Q: How can a small helical binder cover an oily patch of aromatic and aliphatic side chains while satisfying the polar and charged groups around it? The target is a heme-binding protein from Pseudomonadota, possibly one domain of it.

Target: MSNPISRLFSLLGASFSVMGIRSSKEAGYRVLSDDGNMQIRLYQPMLVAETEIEADYSQAGKIGFNRLAGYIFGGNEQKQEIAMTTPVFRTAVGPIETLSTTIQSTSETNQWLMSFVMPAKFALTTLPQPSDPLVMLKSIPAKKVATLRYSGSLNQARIAEYSQILIAWLDERDIKRLSSPRSAAYDPPWTIPSLRRNEIHIDIE

Starting 76-residue minibinder: QTLEELEKELEKAIEELERLIEESKDPELADEVAQNFEMRFQYLYNSVEDGSEEERKAAIKKLISIVEKKKEKLKQ

A model of the two together, with the target as the first chain:
Amino acid sequence: MSNPISRLFSLLGASFSVMGIRSSKEAGYRVLSDDGNMQIRLYQPMLVAETEIEADYSQAGKIGFNRLAGYIFGGNEQKQEIAMTTPVFRTAVGPIETLSTTIQSTSETNQWLMSFVMPAKFALTTLPQPSDPLVMLKSIPAKKVATLRYSGSLNQARIAEYSQILIAWLDERDIKRLSSPRSAAYDPPWTIPSLRRNEIHIDIE
Amino acid sequence: QTLEELEKELEKAIEELERLIEESKDPELADEVAQNFEMRFQYLYNSVEDGSEEERKAAIKKLISIVEKKKEKLKQ
């Protein structure tokens, strides 16, 4: 049973989400194709702060979030507070087999990559340097991305399930995948599950 | 002050912050304030989820302080 703080914060967080007090800032993109809960998007270039974590799925989420949040709260050489965007990306890290973007079972890996998207106004040269050596800044070029949107709880099993659905959707259309799937979270963990926006993203040709 | 009393105080502070966000004449600032508070909440929750009652109380007090700062930012 969760402690009283956990229950209270879950209810309060849900209140914020229900009232529409969710940040509207996202990584920028244009929709190229819209098919229900699946889209093909053209993302503009983005900068990310990212960190690799060795832990199980749940613990990796907490560690990664706090490292990256620490950076944007002023854990940098300029002690600069940086605005948050969505989504928060998480992907399993491991050997990528030849020509295969086979989803590694999340239950089989303890290595994770988590990323925050930096506000569009920054360039790699203007982002302050992280104080934490485990936080790295990267530039990601413009690219096409297939996305699948779903609601409900965010966990390993559901990420694997929806990743397979998006892969099958792409394979049926003969669209070449250029990356393994990554999870994109748009809401904090206390948002009412039916209101959560979760996505699977796969880079495509 | 008990954990329950602190939780009720935080709830009231959050309700007032929500009202100020909804009534704000600066929607971009209001969205930034809302998201930043949610992140501060998650950060502190992650830090004290398995902590002592005293650590949890300290986190709630810090959150109340953060809410009051956000309320002031919206009043400017």

A: It needs to match both shape and polarity. Every structure here, and every gain, loss or tie, is a computational estimate rather than a measurement.

Q: On binder helix 2, Q42 touches target F65, P189 and W190, Y43 meets target N66 and F73, and N36 has no steady partner. Is binding preserved, improved or reduced following N36Y, Q42L and Y43V?

A: Greatly reduced, in the prediction. Y36 reaches target F73 and L42 keeps its neighbours, but V43 touches only target F65, and R40's salt bridge to target E81 disappears. Losing the ring at 43 may contribute.

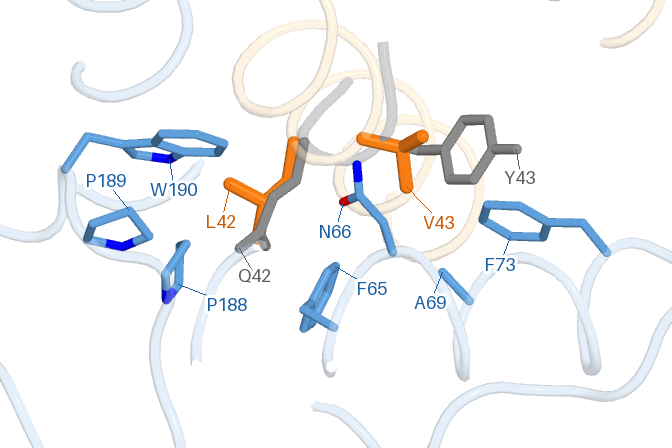
Q42L and Y43V near target F65, N66 and W190, with old side chains gray, new ones orange and target residues blue. Only one of the repeated predictions is pictured each time, with dashes for its possible hydrogen bonds; the description keeps to bonds found in a majority of the models.

Q: Binder M39 nestles among target F65, I72, F73, M84 and F116, F41 meets target F9 and W190, and R56, on helix 3, touches target I5. Would the M39Y, F41Y, R56Q variant bind less well than the incumbent, our best design so far?

A: Yes, less well, as modelled. Y41 adds target L12 and F16, Q56 grazes target N3, and Y39 retains only target F65 and M84. A rigid ring may fit worse than flexible methionine.

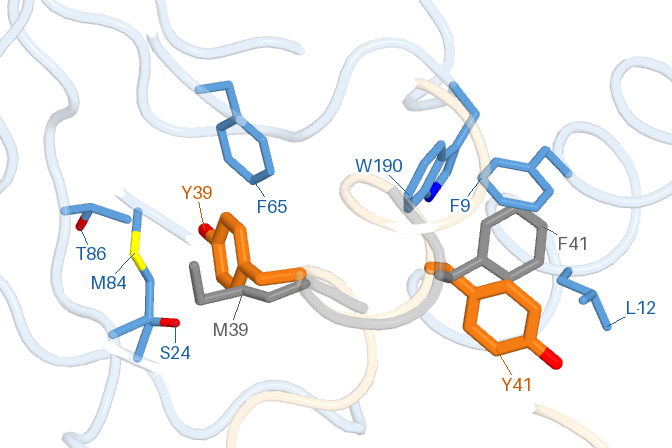
M39Y and F41Y beside target F9, F65, M84 and W190.

Q: Binder R40 contacts target F73 and E81, while Q42 lies against target F65, P189 and W190. Are R40M and Q42Y together enhancing, neutral or detrimental?

A: Strongly detrimental to predicted affinity. No reliable bound arrangement emerges, so contacts cannot explain why.

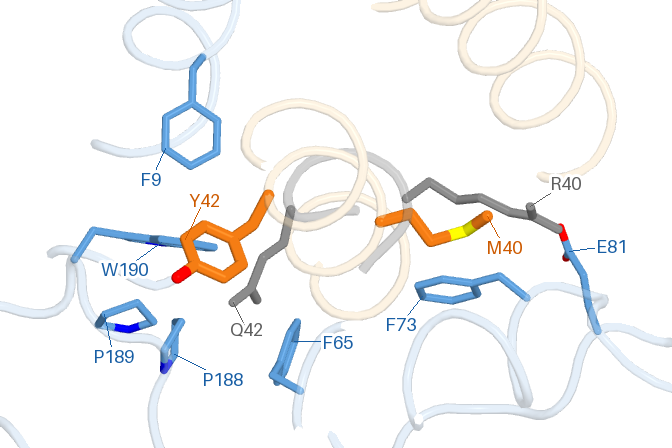
Q42Y and R40M with target F65, F73, E81 and W190.

Q: Binder E18, on helix 1, hydrogen-bonds to target S15, E38 touches target W190, and R40 pairs with target E81. Is this binder improved by E18R, E38V and R40D?

A: It appears not; predicted binding worsens sharply, and the binder's placement becomes uncertain. D40 might repel target E81, but that is conjecture.

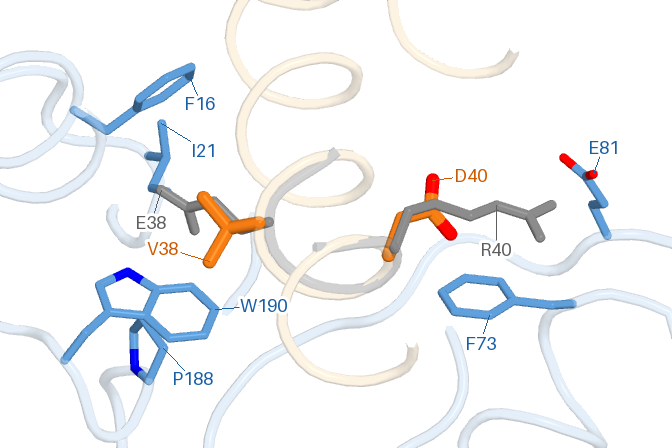
E38V and R40D near target F73, E81 and W190.

Q: Binder E18 bonds to target S15, E28 pairs with target K25, and Y45 touches target S6 and F9. What happens to binding following E18I, E28D and Y45S?

A: It is predicted to be preserved. I18 lies against target L11, S15 and F16, D28 loses the salt bridge, and S45 keeps only target F9. Added hydrophobic contact may offset the losses.

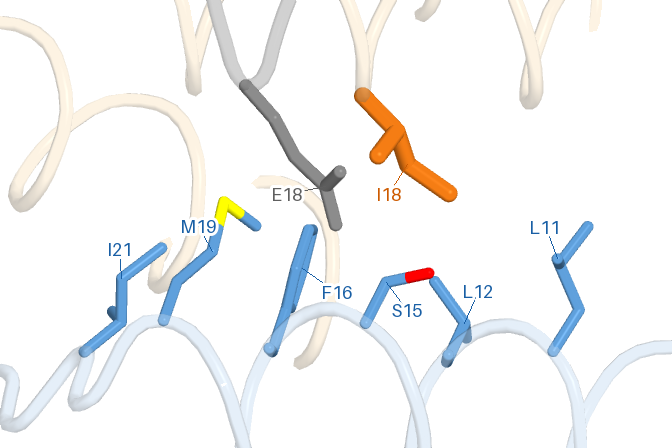
E18I beside target L11, S15 and F16.

Q: The incumbent still has E18 at target S15 and E28 at target K25, while L10 has no steady target contact. Would the L10R, E18Q, E28A variant bind less well?

A: Yes, far less well, by prediction. The binder shifts: Q18 bonds to target S15 and the L11 backbone, A28 has no partner, and R10 brushes target P4. Charge at 10 may disturb the binder's own packing.

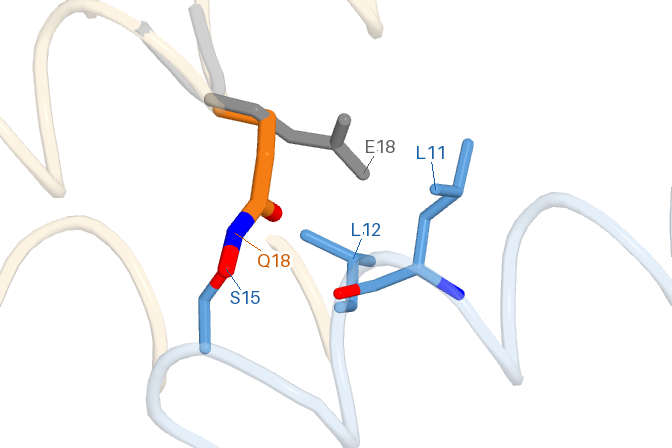
E18Q near target L11, L12 and S15, with the old binder laid onto the new pose.

Q: Binder E38 touches target W190, F41 touches target F9 and W190, and E22 lacks a steady partner. How would you classify E22S, E38F and F41I?

A: Highly detrimental, as computed. The binder cannot be placed with confidence, leaving the cause unresolved.

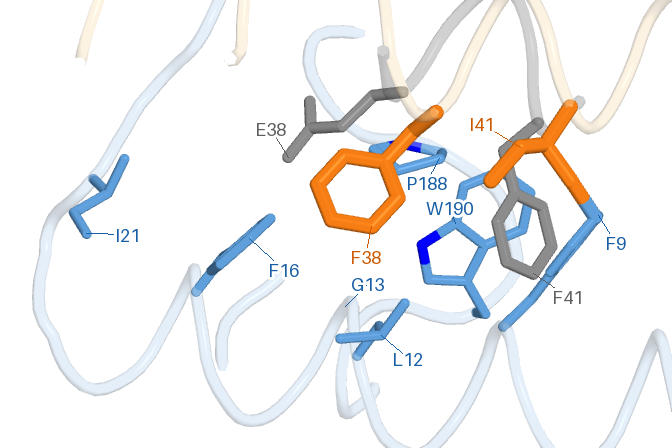
E38F and F41I among target F9, F16 and W190.

Q: Binder E7 touches target P4, F37 touches target F16, and loop residue E49 pairs with target K62. Do E7V, F37W and E49K improve the binder?

A: Apparently not; modelled binding worsens. In a shifted pose, V7 adds target L8 and W37 adds target L12, S15 and M19. However, K49 loses the salt bridge and binder K8 approaches target R7, so electrostatics may be responsible.

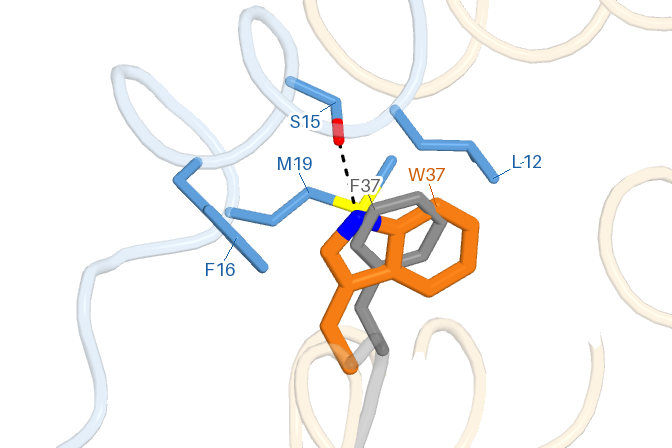
F37W with target L12, S15, F16 and M19.

Q: Binder I21 meets the target's own I21, R56 touches target I5, and L63, also on helix 3, has no steady partner. Is binding preserved, improved or reduced following I21V, R56L and L63I?

A: Preserved, in the prediction. V21 keeps its contact, L56 touches target P4 and I5, and I63 stays uninvolved. Largely retained packing probably explains the tie.

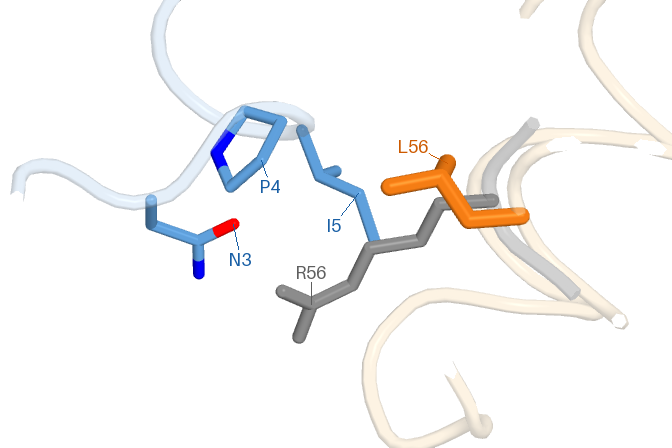
R56L beside target N3, P4 and I5.

Q: Binder E18 still contacts target S15, E38 target W190, and R40 target F73 and E81. Would the E18I, E38Q, R40Y variant bind less well than the incumbent?

A: No, it is predicted to bind better, and it becomes the incumbent. I18 covers target L11, S15 and F16, Q38 touches target F16 and hydrogen-bonds to W190, and Y40 rests on target F73. Uncharged side chains plausibly suit these oily surroundings, though no single mutation can take the credit.

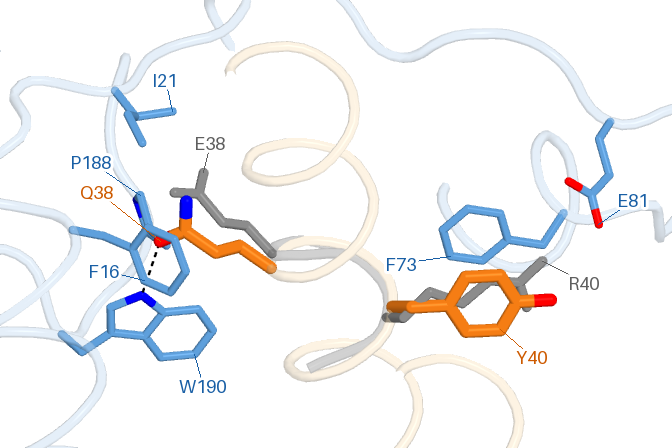
E38Q and R40Y with target F16, F73, E81 and W190.

Q: In this incumbent, E7 touches target P4, N36 grazes target F73, and E32 has no steady partner. Are E7L, E32D and N36R enhancing, neutral or detrimental?

A: Enhancing for predicted affinity, and all are carried forward. L7 contacts target P4 and I5, R36 forms a salt bridge with target E81, and D32 remains free. Both the nonpolar contact and the charge pair may help.

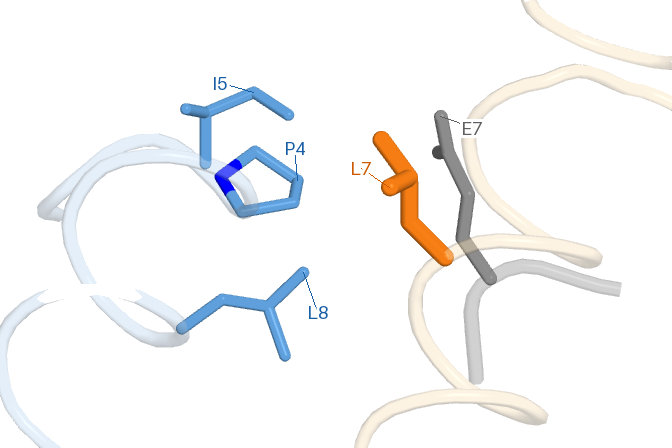
E7L beside target P4, I5 and L8.

Q: Binder D31 brushes target I21, Q35 touches target M84, and M39 sits among target F65, A69, I72, F73 and M84. Is the binder improved by D31G, Q35L and M39Y?

A: It appears not; computed binding falls steeply. G31 still brushes target I21, L35 moves to target S23, and Y39 trades target A69, I72 and F73 for P188. Tyrosine again seems a poor fit, and glycine may also loosen the helix.

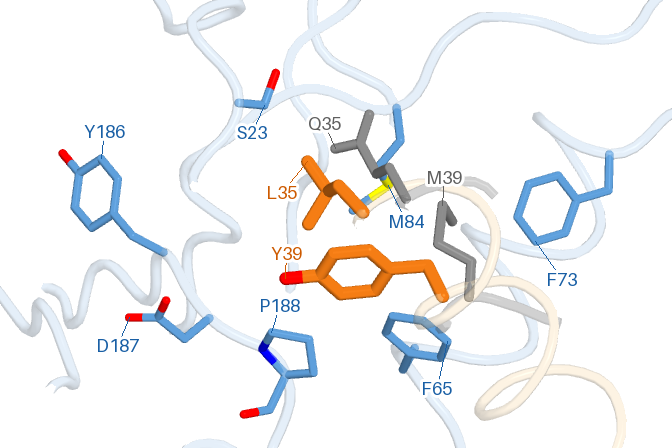
M39Y and Q35L near target S23, F65, M84 and P188.

Q: Binder Y45 rests on target F9, while I60, on helix 3, now lacks steady target contact. How does binding fare following Y45G and I60V?

A: It is predicted to improve, making this the incumbent. Neither new residue steadily touches the target, so their contacts do not explain it. Elsewhere, binder I21 gains target M19 and R36 gains target F73, perhaps through a small resettling.

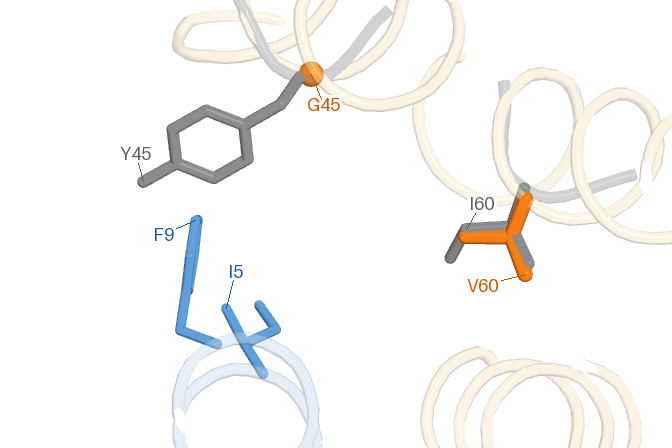
Y45G and I60V with target I5 and F9.

Q: Binder L7 touches target P4 and I5, E15 touches target L11, and D31 skims target R22 and S23. Would the L7I, E15K, D31E variant bind less well?

A: No, about as well, as modelled, so the incumbent stays. I7 adds target L8, K15 keeps target L11, and E31 hydrogen-bonds to target S24. Such bonds may merely replace those to water.

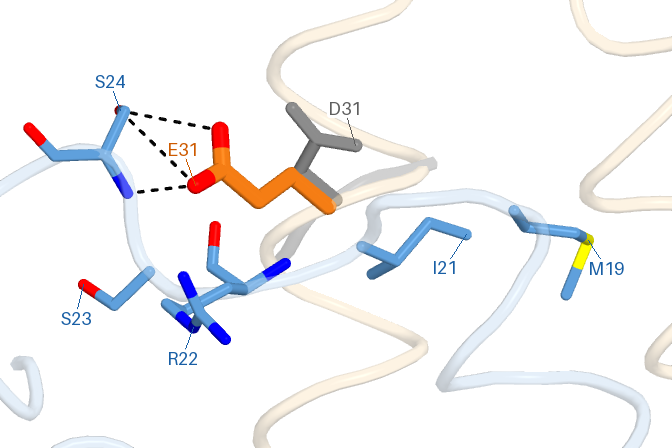
D31E near target R22, S23 and S24.

Q: Binder L10 grazes target L8, A34 touches target F16, and E49 pairs with target K62. How would you classify L10K, A34V and E49N?

A: Strongly detrimental to expected affinity. K10 has no steady partner and N49 loses the salt bridge. V34 keeps target F16, but binder I18 and I21 lose it. Disturbed helix packing and the missing charge pair are both plausible causes.

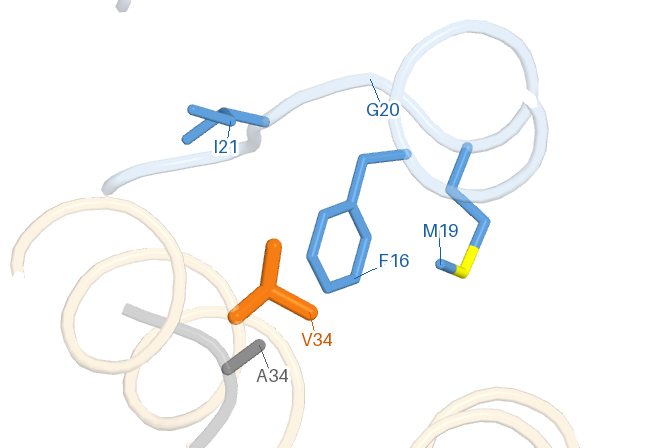
A34V beside target F16, M19 and I21.

Q: Binder M39 contacts target F65, I72, F73 and M84, F41 contacts target L8, F9, L12 and W190, and K73, on helix 3, has no steady partner. Do M39Y, F41Y and K73I improve the binder?

A: Apparently not; predicted binding is much worse. Y39 loses target I72, Y41 bonds to the backbone of target F9 but loses L8 and L12, and I73 stays uninvolved. The hydrogen bond probably cannot repay the lost packing.

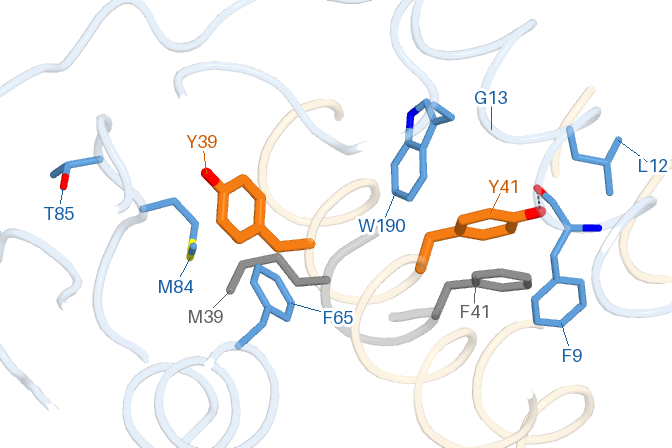
M39Y and F41Y among target F9, L12, F65 and M84.

Q: Binder R36 engages target F73, E81 and the backbone of I72 and I82, while M39 and F41 occupy those same hydrophobic patches. Is binding preserved, improved or reduced following R36Q, M39Y and F41W?

A: Greatly reduced, by prediction. W41 keeps its neighbours, but Q36 switches to target M84, and Y39 exchanges target I72 and F73 for P188. Releasing that stretch of the target may be the cost.

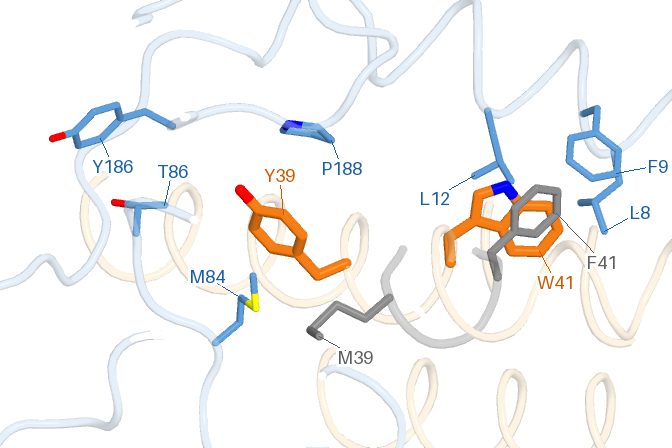
M39Y and F41W near target F9, L12, M84 and P188.

Q: Which design is best overall?

A: The one carrying E7L, E18I, E32D, N36R, E38Q, R40Y, Y45G and I60V. It is predicted to bind far better than the start, with a confidently modelled interface.

Final sequence: QTLEELLKELEKAIEELIRLIEESKDPELADDVAQRFQMYFQYLGNSVEDGSEEERKAAVKKLISIVEKKKEKLKQ

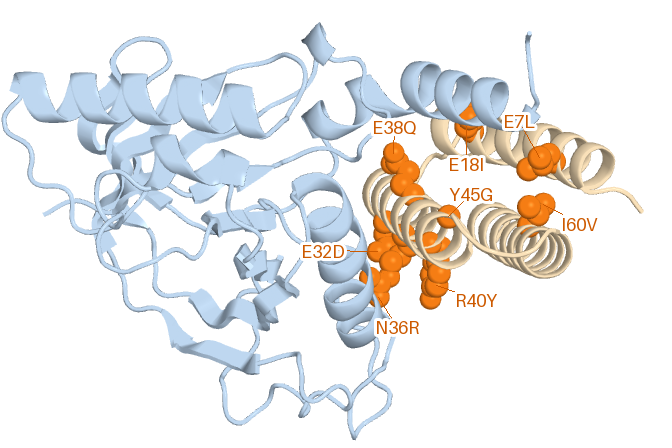
The final complex, with the target pale blue, the binder pale orange and side chains that differ from the start as orange spheres.

Q: What does this target want from a binder?

A: The predictions favor a hydrophobic face led by binder helix 2: flexible M39 against target F65, I72, F73 and M84, F37 and F41 around target L12, and Y40 and Y43 on target F73. On helix 1, they favor aliphatic residues at 7, facing target P4 and I5, and at 18, facing target L11 and F16.

Among polar groups, they favor neutral Q38 and Q42 beside target W190, hydrogen bonds from N46 and S47 to target N66, positive R36 opposite target E81, and negative E49 opposite target K62. Binder position 45 needs no large side chain.

They disfavor variants that put tyrosine at binder 39, place positive charge at 10, or replace F41, Q42 or E49. Because the mutations come in groups, each of these preferences remains an inference.